Biochemist: What surface does this 86-residue minibinder cover on its target, an NYN domain-containing protein?

Target: MQKVKKNNAYIDGANLHKGIGQLNWDFDYGKFRVWLREKYGVGQAYLFLGFISKYKALYTRLQEQGYTLVFKDITYDGKGKVKGNCDADIVVKVMKDAYEENFEQAILVSSDGDYASLVSFLLEKKKIQSVLSPALPQKCSILLKRTGVKISYLNDQKTILSGKPSDKKKKPPVRTKSHKGLSRGDGFSVQ

Starting binder: MTLKELEEILKKLEKKLDYIEKNYKETLAKAYLAMFKFVFNKLVTAFKKAKDEDKRKTLKEFIIRVARMMVEISEILKKERKKKKQ

Folding the sequences together gives this model.
Amino acid sequence: MQKVKKNNAYIDGANLHKGIGQLNWDFDYGKFRVWLREKYGVGQAYLFLGFISKYKALYTRLQEQGYTLVFKDITYDGKGKVKGNCDADIVVKVMKDAYEENFEQAILVSSDGDYASLVSFLLEKKKIQSVLSPALPQKCSILLKRTGVKISYLNDQKTILSGKPSDKKKKPPVRTKSHKGLSRGDGFSVQ
Amino acid sequence: MTLKELEEILKKLEKKLDYIEKNYKETLAKAYLAMFKFVFNKLVTAFKKAKDEDKRKTLKEFIIRVARMMVEISEILKKERKKKKQ
């Protein structure tokens, strides 16, 4: 009798942050962690980040939401910008976990074509279920698409992943004129 | 160690895997797996120290090549141990 292994998510934090910044809705990391568990059977969600001290409160919140943060050493380019190359750290972790049989299938969260070789290998071994692209379809790397892996786009999941409630259907009952100010008195309570 | 020297090492490891696929011996396969793990760890260390982007890309591909060999020989070991227990 074989033990049932859970899936693992491997998340390129910089790529995710960039991609969700281009969406026109507020992405909720807490809902994303829940969705990964419920939709994809994710037991460990590894989030790869460069550590930047001013974001400490964000990192604490992410850990509390159920992410396992993996910090890489930060390097800087000649302009002082963070040289975010988490893809090798992700490749190393995924390959070690695959070798050690620590997951049933991987979910890779990135739109970056630098992962194409990793994805192709995991497909050969039947160890990847999906790529989740933070980028819109036209901005997702053609190299990833050419691997033949299933790609799902986070923008298609606004209803599930948005942290803001949808607009309330009601507007305050208006009419400012029938009771000056009172026609909106009920609007504070509603609805 | 240069990228050329590393690539030559990888080619030798690939030949060792080919040999085990055709001439399975458990103790030799385990020794080769340990060798692959050693080279994998050295490649990871070299990657973390590398600053040149072309060098980093090459080392990443080398890491994947060795990791493939580690997975493949582990599958062979598992398969062959299953035969012995039947």
């Amino acid at each position: 009798m074989q033990k049932v292994k859970k899936n693992n998510a491997y998340i390129d934090g910089a790529n995710l942050h960039k991609g969700i910044g281009q969406l026109n809705w507020d992405f909720d990391y807490g809902k994303f962690r829940v969705w990964l568990r419920e939709k994809y059977g994710v037991g460990q969600a590894y989030l790869f980040l460069g550590f930047i001290s001013k974001y400490k409160a964000l990192y604490t919140r992410l850990q509390e939401q159920g992410y396992t943060l993996v910090f890489k050493d930060i390097t800087y380019d000649g302009k002082g910008k963070v040289k975010g190359n988490c893809d090798a750290d992700i490749v190393v972790k995924v390959m070690k976990d695959a070798y050690e049989e620590n997951f049933e299938q991987a979910i890779l969260v990135s739109s970056d074509g630098d992962y194409a070789s990793l994805v192709s290998f995991l497909l050969e071994k039947k160890k990847i279920q999906s790529v989740l692209s933070p980028a819109l379809p036209q901005k997702c790397s053609i190299l990833l698409k050419r691997t033949g892996v299933k790609i799902s786009y986070l923008n298609d999941q606004k209803t599930i992943l948005s942290g803001k409630p949808s607009d309330k259907k009601k507007k305050p009952p208006v009419r400012t004129k029938s009771h000056k100010g009172l026609s909106r008195g009920d609007g504070f309570s509603v609805q | 160690m240069t990228l050329k020297e590393l690539e030559e090492i990888l080619k030798k490891l690939e030949k060792k895997l080919d040999y085990i696929e055709k001439n399975y011996k458990e103790t030799l396969a385990k020794a080769y797996l340990a060798m692959f793990k050693f080279v994998f760890n050295k490649l990871v260390t070299a990657f973390k120290k590398a600053k040149d982007e072309d060098k980093r890309k090459t080392l990443k591909e080398f890491i994947i090549r060795v990791a493939r060999m580690m997975v493949e020989i582990s599958e062979i070991l598992k398969k062959e141990r299953k035969k012995k227990k039947q």

Structural biologist: A mostly helical patch. The target's Ala88, Val91, Val92, Met95, Tyr99 and Phe121 form a largely nonpolar centre, bordered by its charged Lys83, Asp87, Glu101, Glu124 and Lys125. The binder lays its second and third helices across it. Every structure and change in binding here is a computed prediction, not a measurement.

Biochemist: What comes of Leu33→Gln, Lys37→Arg and Asn41→Met, in the binder's second helix?

Structural biologist: That is a poorer predicted binder, so the start remains the running best. Leu33 and Lys37 originally lie against target Tyr99, with Lys37 hydrogen-bonding to it, while Asn41 has no steady partner. Disturbing the ring's neighbours may hurt, but the variant's placement is too uncertain to tell.

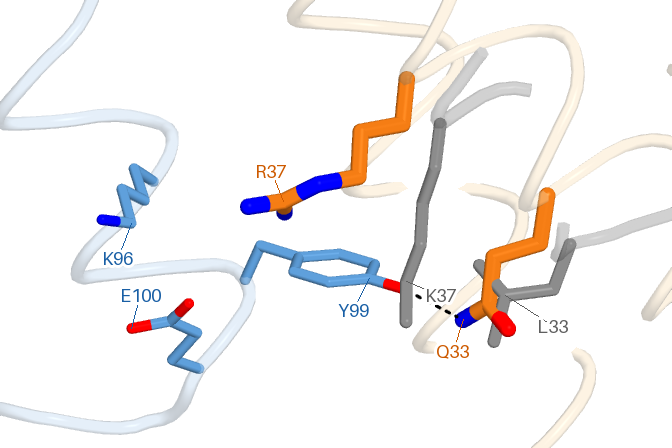
Lys37→Arg and Leu33→Gln near target Lys96, Tyr99 and Glu100, with old side chains gray, new ones orange and target residues blue. These views use one predicted model apiece and draw its polar contacts as dashes; some don't hold up in repeat predictions, and the text doesn't count them.

Biochemist: And Phe47→Leu in the second helix, with Met70→Ile and Val71→Phe in the third?

Structural biologist: This gives a better predicted binder, and all three swaps carry forward. Leu47 keeps the contact with target Ala88, and Ile70 with Tyr99. Where Val71 met the target's Tyr99 and Phe121, Phe71 meets Ala98, Tyr99 and Lys125. The larger ring plausibly fills that space better, though no swap is isolated. The gain comes despite losing Leu33's contact and Lys37's hydrogen bond with target Tyr99, and Glu75's salt bridge to target Lys125.

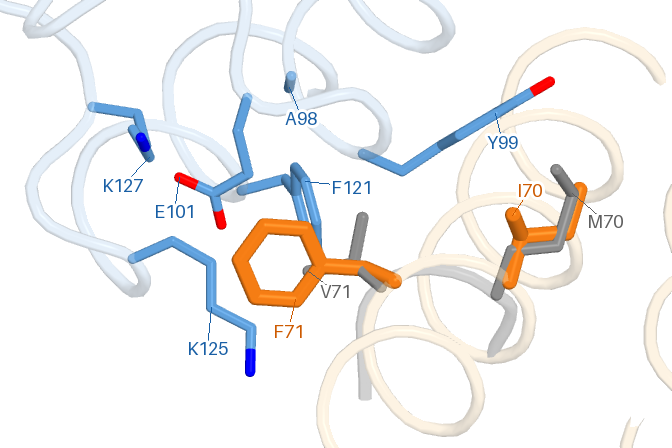
Val71→Phe and Met70→Ile among target Ala98, Tyr99, Phe121 and Lys125.

Biochemist: What about Lys51→Tyr in the loop, with Ile64→Leu and Glu72→Met in the third helix?

Structural biologist: It is a poorer predicted binder than the running best. Lys51 only grazes target Lys83, whereas Tyr51 rests against Asp77 and Lys83 and makes a backbone hydrogen bond to the latter. Leu64 keeps isoleucine's target partners, Ser117 and Leu118. But uncharged Met72 gives up the salt bridge to target Lys125, which may outweigh the additions.

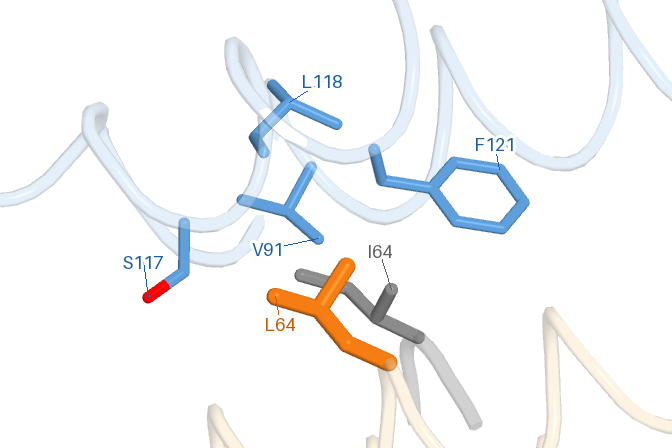
Ile64→Leu beside target Val91, Ser117, Leu118 and Phe121.

Biochemist: Suppose the swaps are Phe40→Val, Glu61→Leu and Arg68→Leu.

Structural biologist: Then we have a far poorer predicted binder, with no reliable docking. In the running best, second-helix Phe40 covers target Val92 and Lys96. On the third helix, Glu61 hydrogen-bonds to target Ser117, and Arg68 lies on Phe121 while pairing with Glu124. Valine offers less surface, and leucine can make neither polar interaction, so several losses may combine.

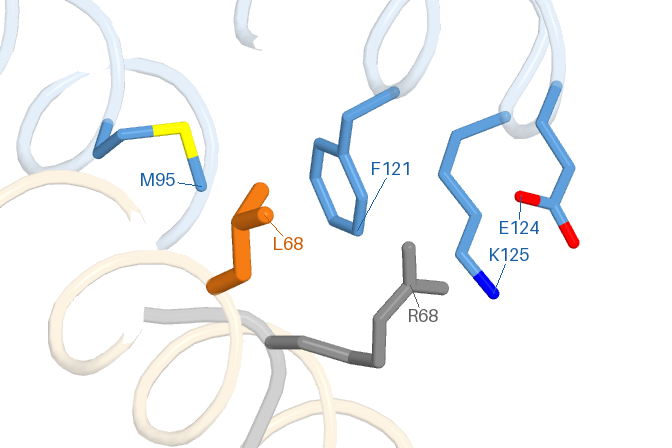
Arg68→Leu near target Phe121, Glu124 and Lys125.

Biochemist: How do Asn41→Trp and Ile63→Met fare?

Structural biologist: They make a poorer predicted binder. Asn41 brushes target Lys96, and Trp41 finds no lasting partner. In the third helix, Ile63 skims target Val91, while Met63 settles against Val92. The contacts don't clearly explain the decline.

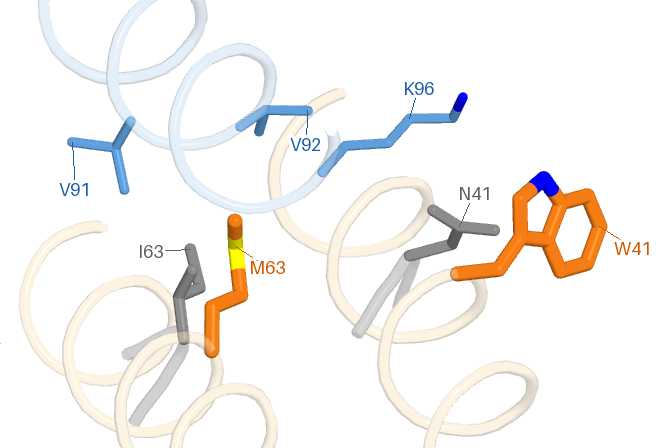
Ile63→Met and Asn41→Trp near target Val91, Val92 and Lys96.

Biochemist: And Lys37→Leu, Ile63→Tyr and Ala67→Ser together?

Structural biologist: A far poorer predicted binder results, and its position is uncertain. Beforehand, Lys37 touches target Tyr99, Ile63 is near Val91, and third-helix Ala67 sits on Met95. A bulky tyrosine and a polar serine could both fit this nonpolar centre badly.

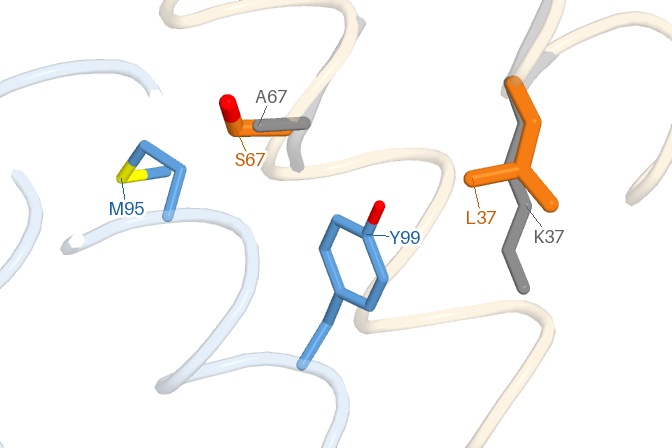
Lys37→Leu and Ala67→Ser near target Met95 and Tyr99, with the variant laid onto the earlier pose.

Biochemist: What happens with Val44→Phe, Lys60→Gln and Glu72→Gln?

Structural biologist: That trial yields a far poorer predicted binder, without a dependable pose. Third-helix Lys60 normally forms salt bridges with target Asp87 and Asp114, and Glu72 with Lys125; neutral glutamines cannot. Phenylalanine may also crowd the spot where second-helix Val44 meets target Val92.

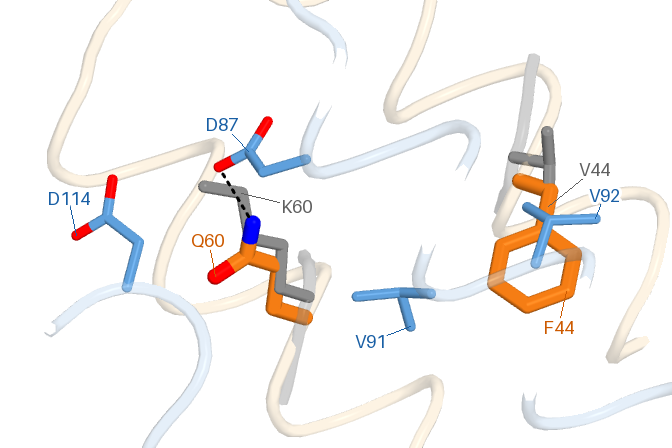
Lys60→Gln and Val44→Phe near target Asp87, Val91, Val92 and Asp114.

Biochemist: What of Lys60→Asn with Ala67→Trp?

Structural biologist: The pair makes a far poorer predicted binder. No trustworthy complex emerges, but I infer two problems: asparagine lacks the charge that suits the target's aspartates, and tryptophan needs much more room than alanine occupies against target Met95.

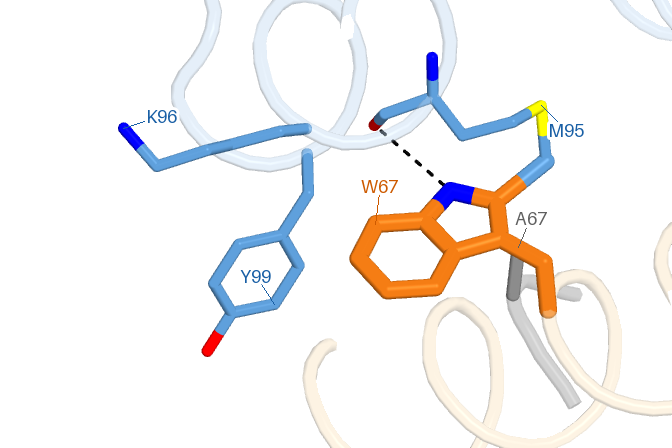
Ala67→Trp near target Met95, Lys96 and Tyr99.

Biochemist: Take Ile64→Leu, Ile70→Leu and Glu72→Pro.

Structural biologist: This is a far poorer predicted binder, and it cannot be placed with confidence. The leucines reshape side chains that meet target Ser117, Leu118 and Tyr99. Proline is my main suspect, since it removes the charge facing target Lys125 and tends to break helices.

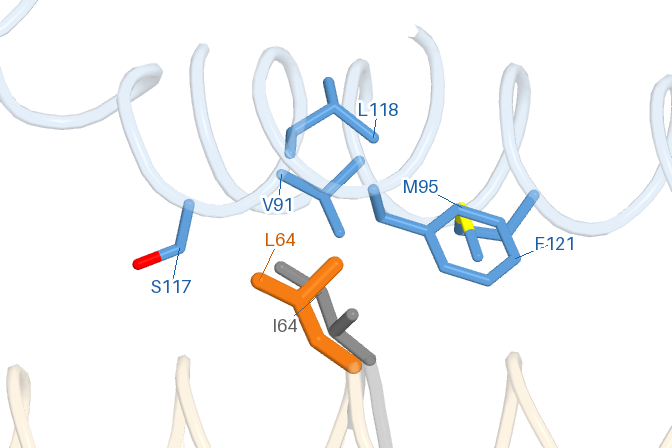
Ile64→Leu near target Val91, Ser117 and Leu118, with the variant laid onto the earlier pose.

Biochemist: How about Asp54→Glu and Ile64→Phe, both in the third helix?

Structural biologist: They give a poorer predicted binder. Neither acid at 54 engages the target steadily. Phe64 adds target Phe121 to Ser117 and Leu118, but Leu47 loses target Ala88, and Glu61 its hydrogen bond to target Ser117. The rigid ring may shift the binder's seating.

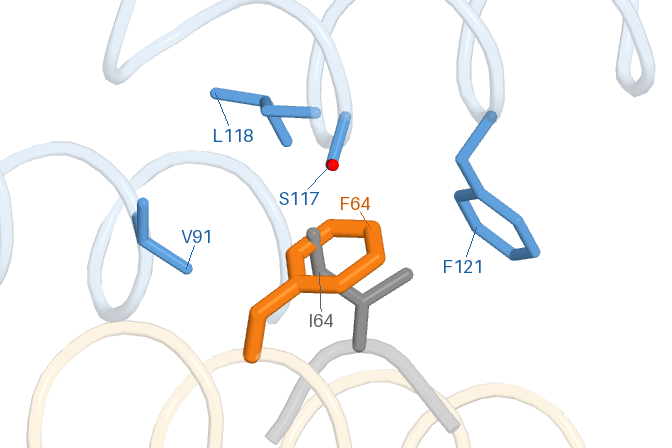
Ile64→Phe beside target Ser117, Leu118 and Phe121.

Biochemist: And Lys16→Glu in the first helix, with Ile64→Met and Ser74→Val in the third?

Structural biologist: The combination is a poorer predicted binder. Position 16 has no steady target contact either way. Met64 reaches the target's Val91 and Met95, keeping Leu118 but leaving Ser117. Val74 grazes target Tyr99, as serine does, and also Glu101. Glu61's hydrogen bond and Arg68's salt bridge to target Glu124 disappear, which may account for the decline.

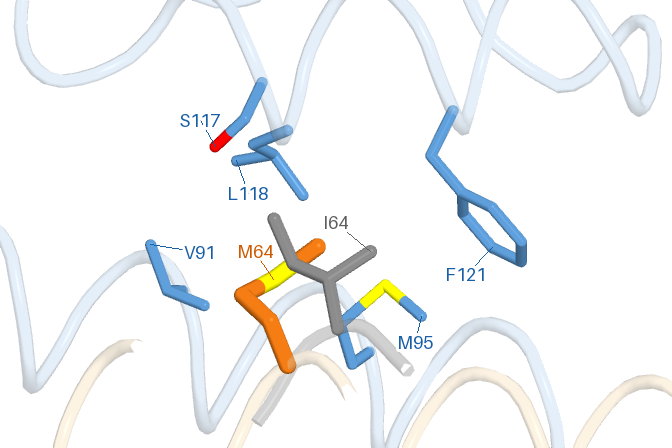
Ile64→Met among target Val91, Met95, Ser117 and Leu118.

Biochemist: What does Ile64→Met do alongside Ala67→Gly?

Structural biologist: It makes a far better predicted binder, which becomes the running best with both swaps. Met64 spans target Val91, Met95, Leu118 and Phe121, while Gly67 only skims Met95 and Tyr99. Glu61's hydrogen bond goes again, but Arg68's salt bridge survives. Glycine usually destabilizes helices, yet here, one turn from 64, it may leave room for flexible methionine to settle. Given the previous trial, methionine cannot take the credit alone.

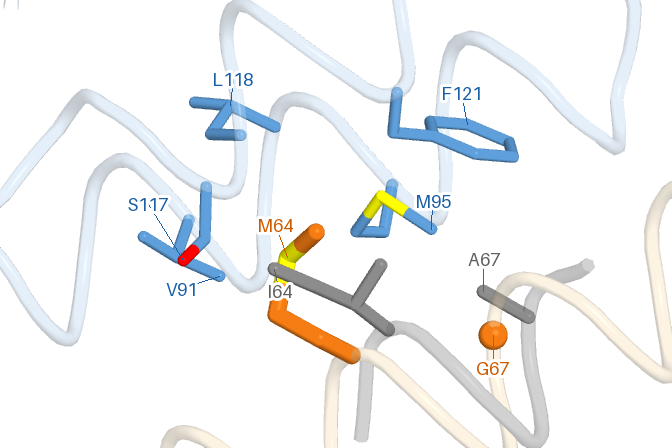
Ile64→Met and Ala67→Gly near target Val91, Met95, Leu118 and Phe121.

Biochemist: What follows from Glu53→Tyr and Glu75→Val, toward opposite ends of the third helix?

Structural biologist: A poorer predicted binder. Glu53 only brushes target Asn85, while Tyr53 lies against Asp77 and Lys83. Val75 removes a like charge near target Glu101 but gains no partner. Both look helpful, and apart from Lys37 leaving target Tyr99, the contacts offer no explanation.

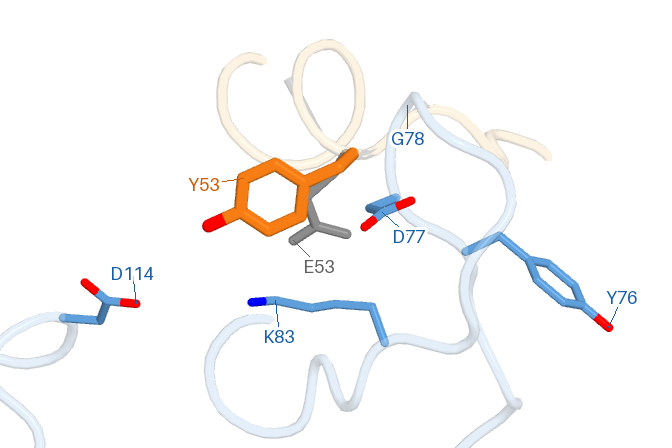
Glu53→Tyr near target Asp77 and Lys83, with the old binder laid onto the new pose.

Biochemist: And Ala46→Arg, Glu72→Asp and Ser74→Val?

Structural biologist: That is a better predicted binder, and all three join the running best. Shorter Asp72 keeps the salt bridge to target Lys125 without glutamate's closeness to Glu124, possibly easing repulsion. Second-helix Arg46, like alanine, has no steady partner, and Val74 lightly touches target Tyr99 and Glu101. Met64 trades target Met95 for Ser117, and Lys37 leaves target Tyr99. No single swap can be credited.

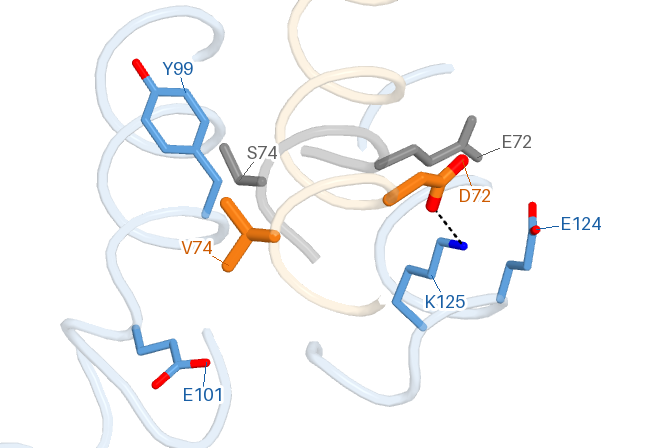
Glu72→Asp and Ser74→Val near target Tyr99, Glu101, Glu124 and Lys125.

Biochemist: How does Phe40→Glu with Phe71→Tyr compare?

Structural biologist: It comes out a poorer predicted binder. Phe40 covers the target's Val92, Met95, Lys96 and Tyr99, whereas Glu40 retains only Val92. Tyr71 keeps phenylalanine's partners and adds target Met95. Despite some gains elsewhere, Val44 and Ile63 both lose target Val92. Replacing a broad ring with a charge on this nonpolar surface is the likelier cause.

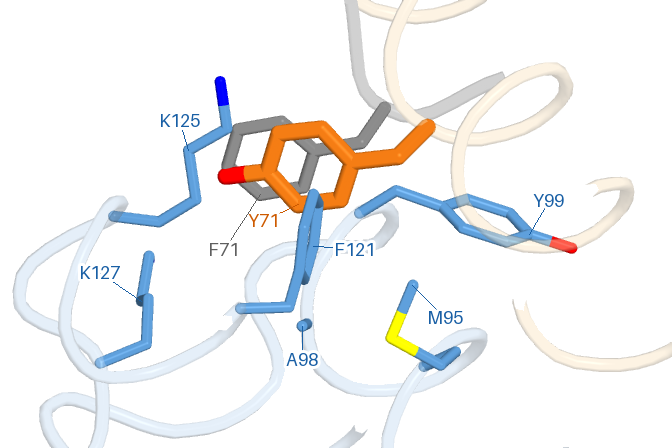
Phe71→Tyr among target Met95, Ala98, Tyr99, Phe121 and Lys125.

Biochemist: What about Ala34→Lys, Val44→Ala and Lys79→Arg?

Structural biologist: The result is a roughly equivalent predicted binder, so the running best stays. Positions 34 and 79, in the second and third helices, have no steady target contact before or after. Ala44 still meets target Val92, suggesting a small side chain suffices.

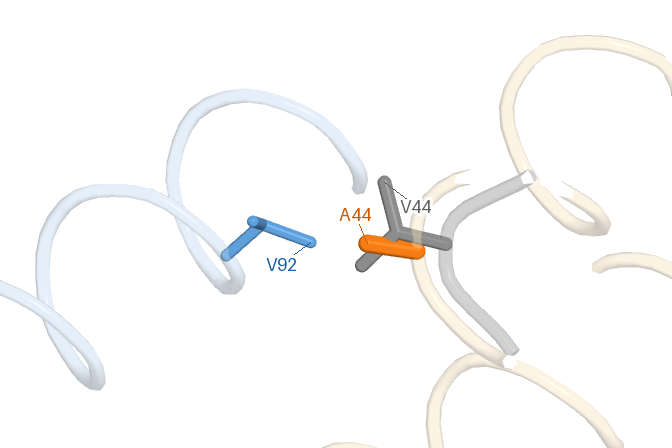
Val44→Ala beside target Val92.

Biochemist: And Lys16→Gln, Leu43→Ile and Lys60→Asn?

Structural biologist: Those produce a poorer predicted binder. Neither 16 nor second-helix 43 engages the target steadily. Lys60 pairs with target Asp87 and lies along Ala88 and Val91, but short, neutral Asn60 keeps only Ala88. That loss is the likely cause, consistent with the other swaps at 60.

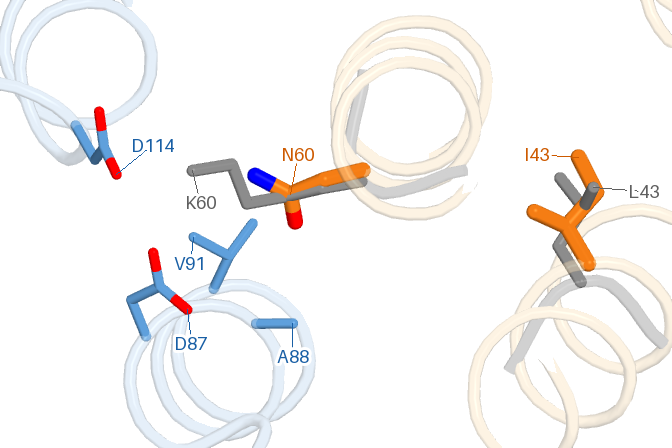
Lys60→Asn and Leu43→Ile, with target Asp87, Ala88, Val91 and Asp114.

Biochemist: Which design is best overall?

Structural biologist: The one carrying Ala46→Arg, Phe47→Leu, Ile64→Met, Ala67→Gly, Met70→Ile, Val71→Phe, Glu72→Asp and Ser74→Val. It is a far better predicted binder than the start, with a confidently modelled interface.

Final binder: MTLKELEEILKKLEKKLDYIEKNYKETLAKAYLAMFKFVFNKLVTRLKKAKDEDKRKTLKEFIMRVGRMIFDIVEILKKERKKKKQ

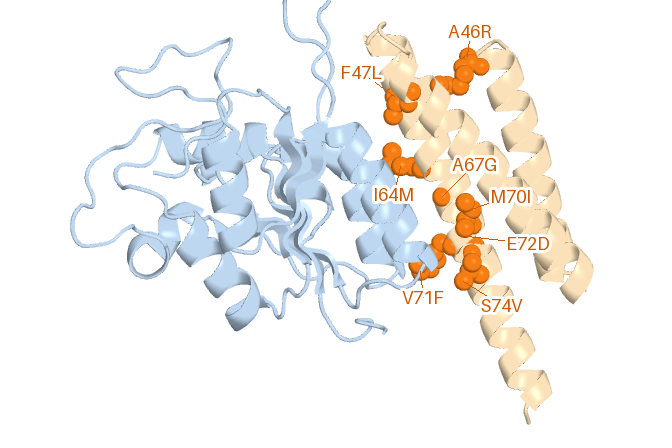
The final complex, with the target pale blue, the binder pale orange and side chains that differ from the start as orange spheres.

Biochemist: So what does this target want from a binder?

Structural biologist: The predictions favor a closely fitted nonpolar centre. That means rings at binder positions 40 and 71, flanking target Tyr99, and flexible Met64 over target Val91 and Leu118, accompanied by Gly67. Aliphatic side chains at 44, 47, 63 and 70 cover the target's Ala88, Val92 and Tyr99. Around the rim they favor complementary charges: binder Lys60, Arg68, Asp72 and Lys78 facing target Asp87, Glu124, Lys125 and Glu101, respectively.

They disfavor neutralizing 60, 68 or 72, giving up the ring at 40, putting large aromatics at 44, 63, 64 or 67, and placing proline in the third helix. Extra contacts from tyrosine at 51 or 53 bring no predicted gain in the combinations tried. Since every trial combines swaps, each preference remains an inference.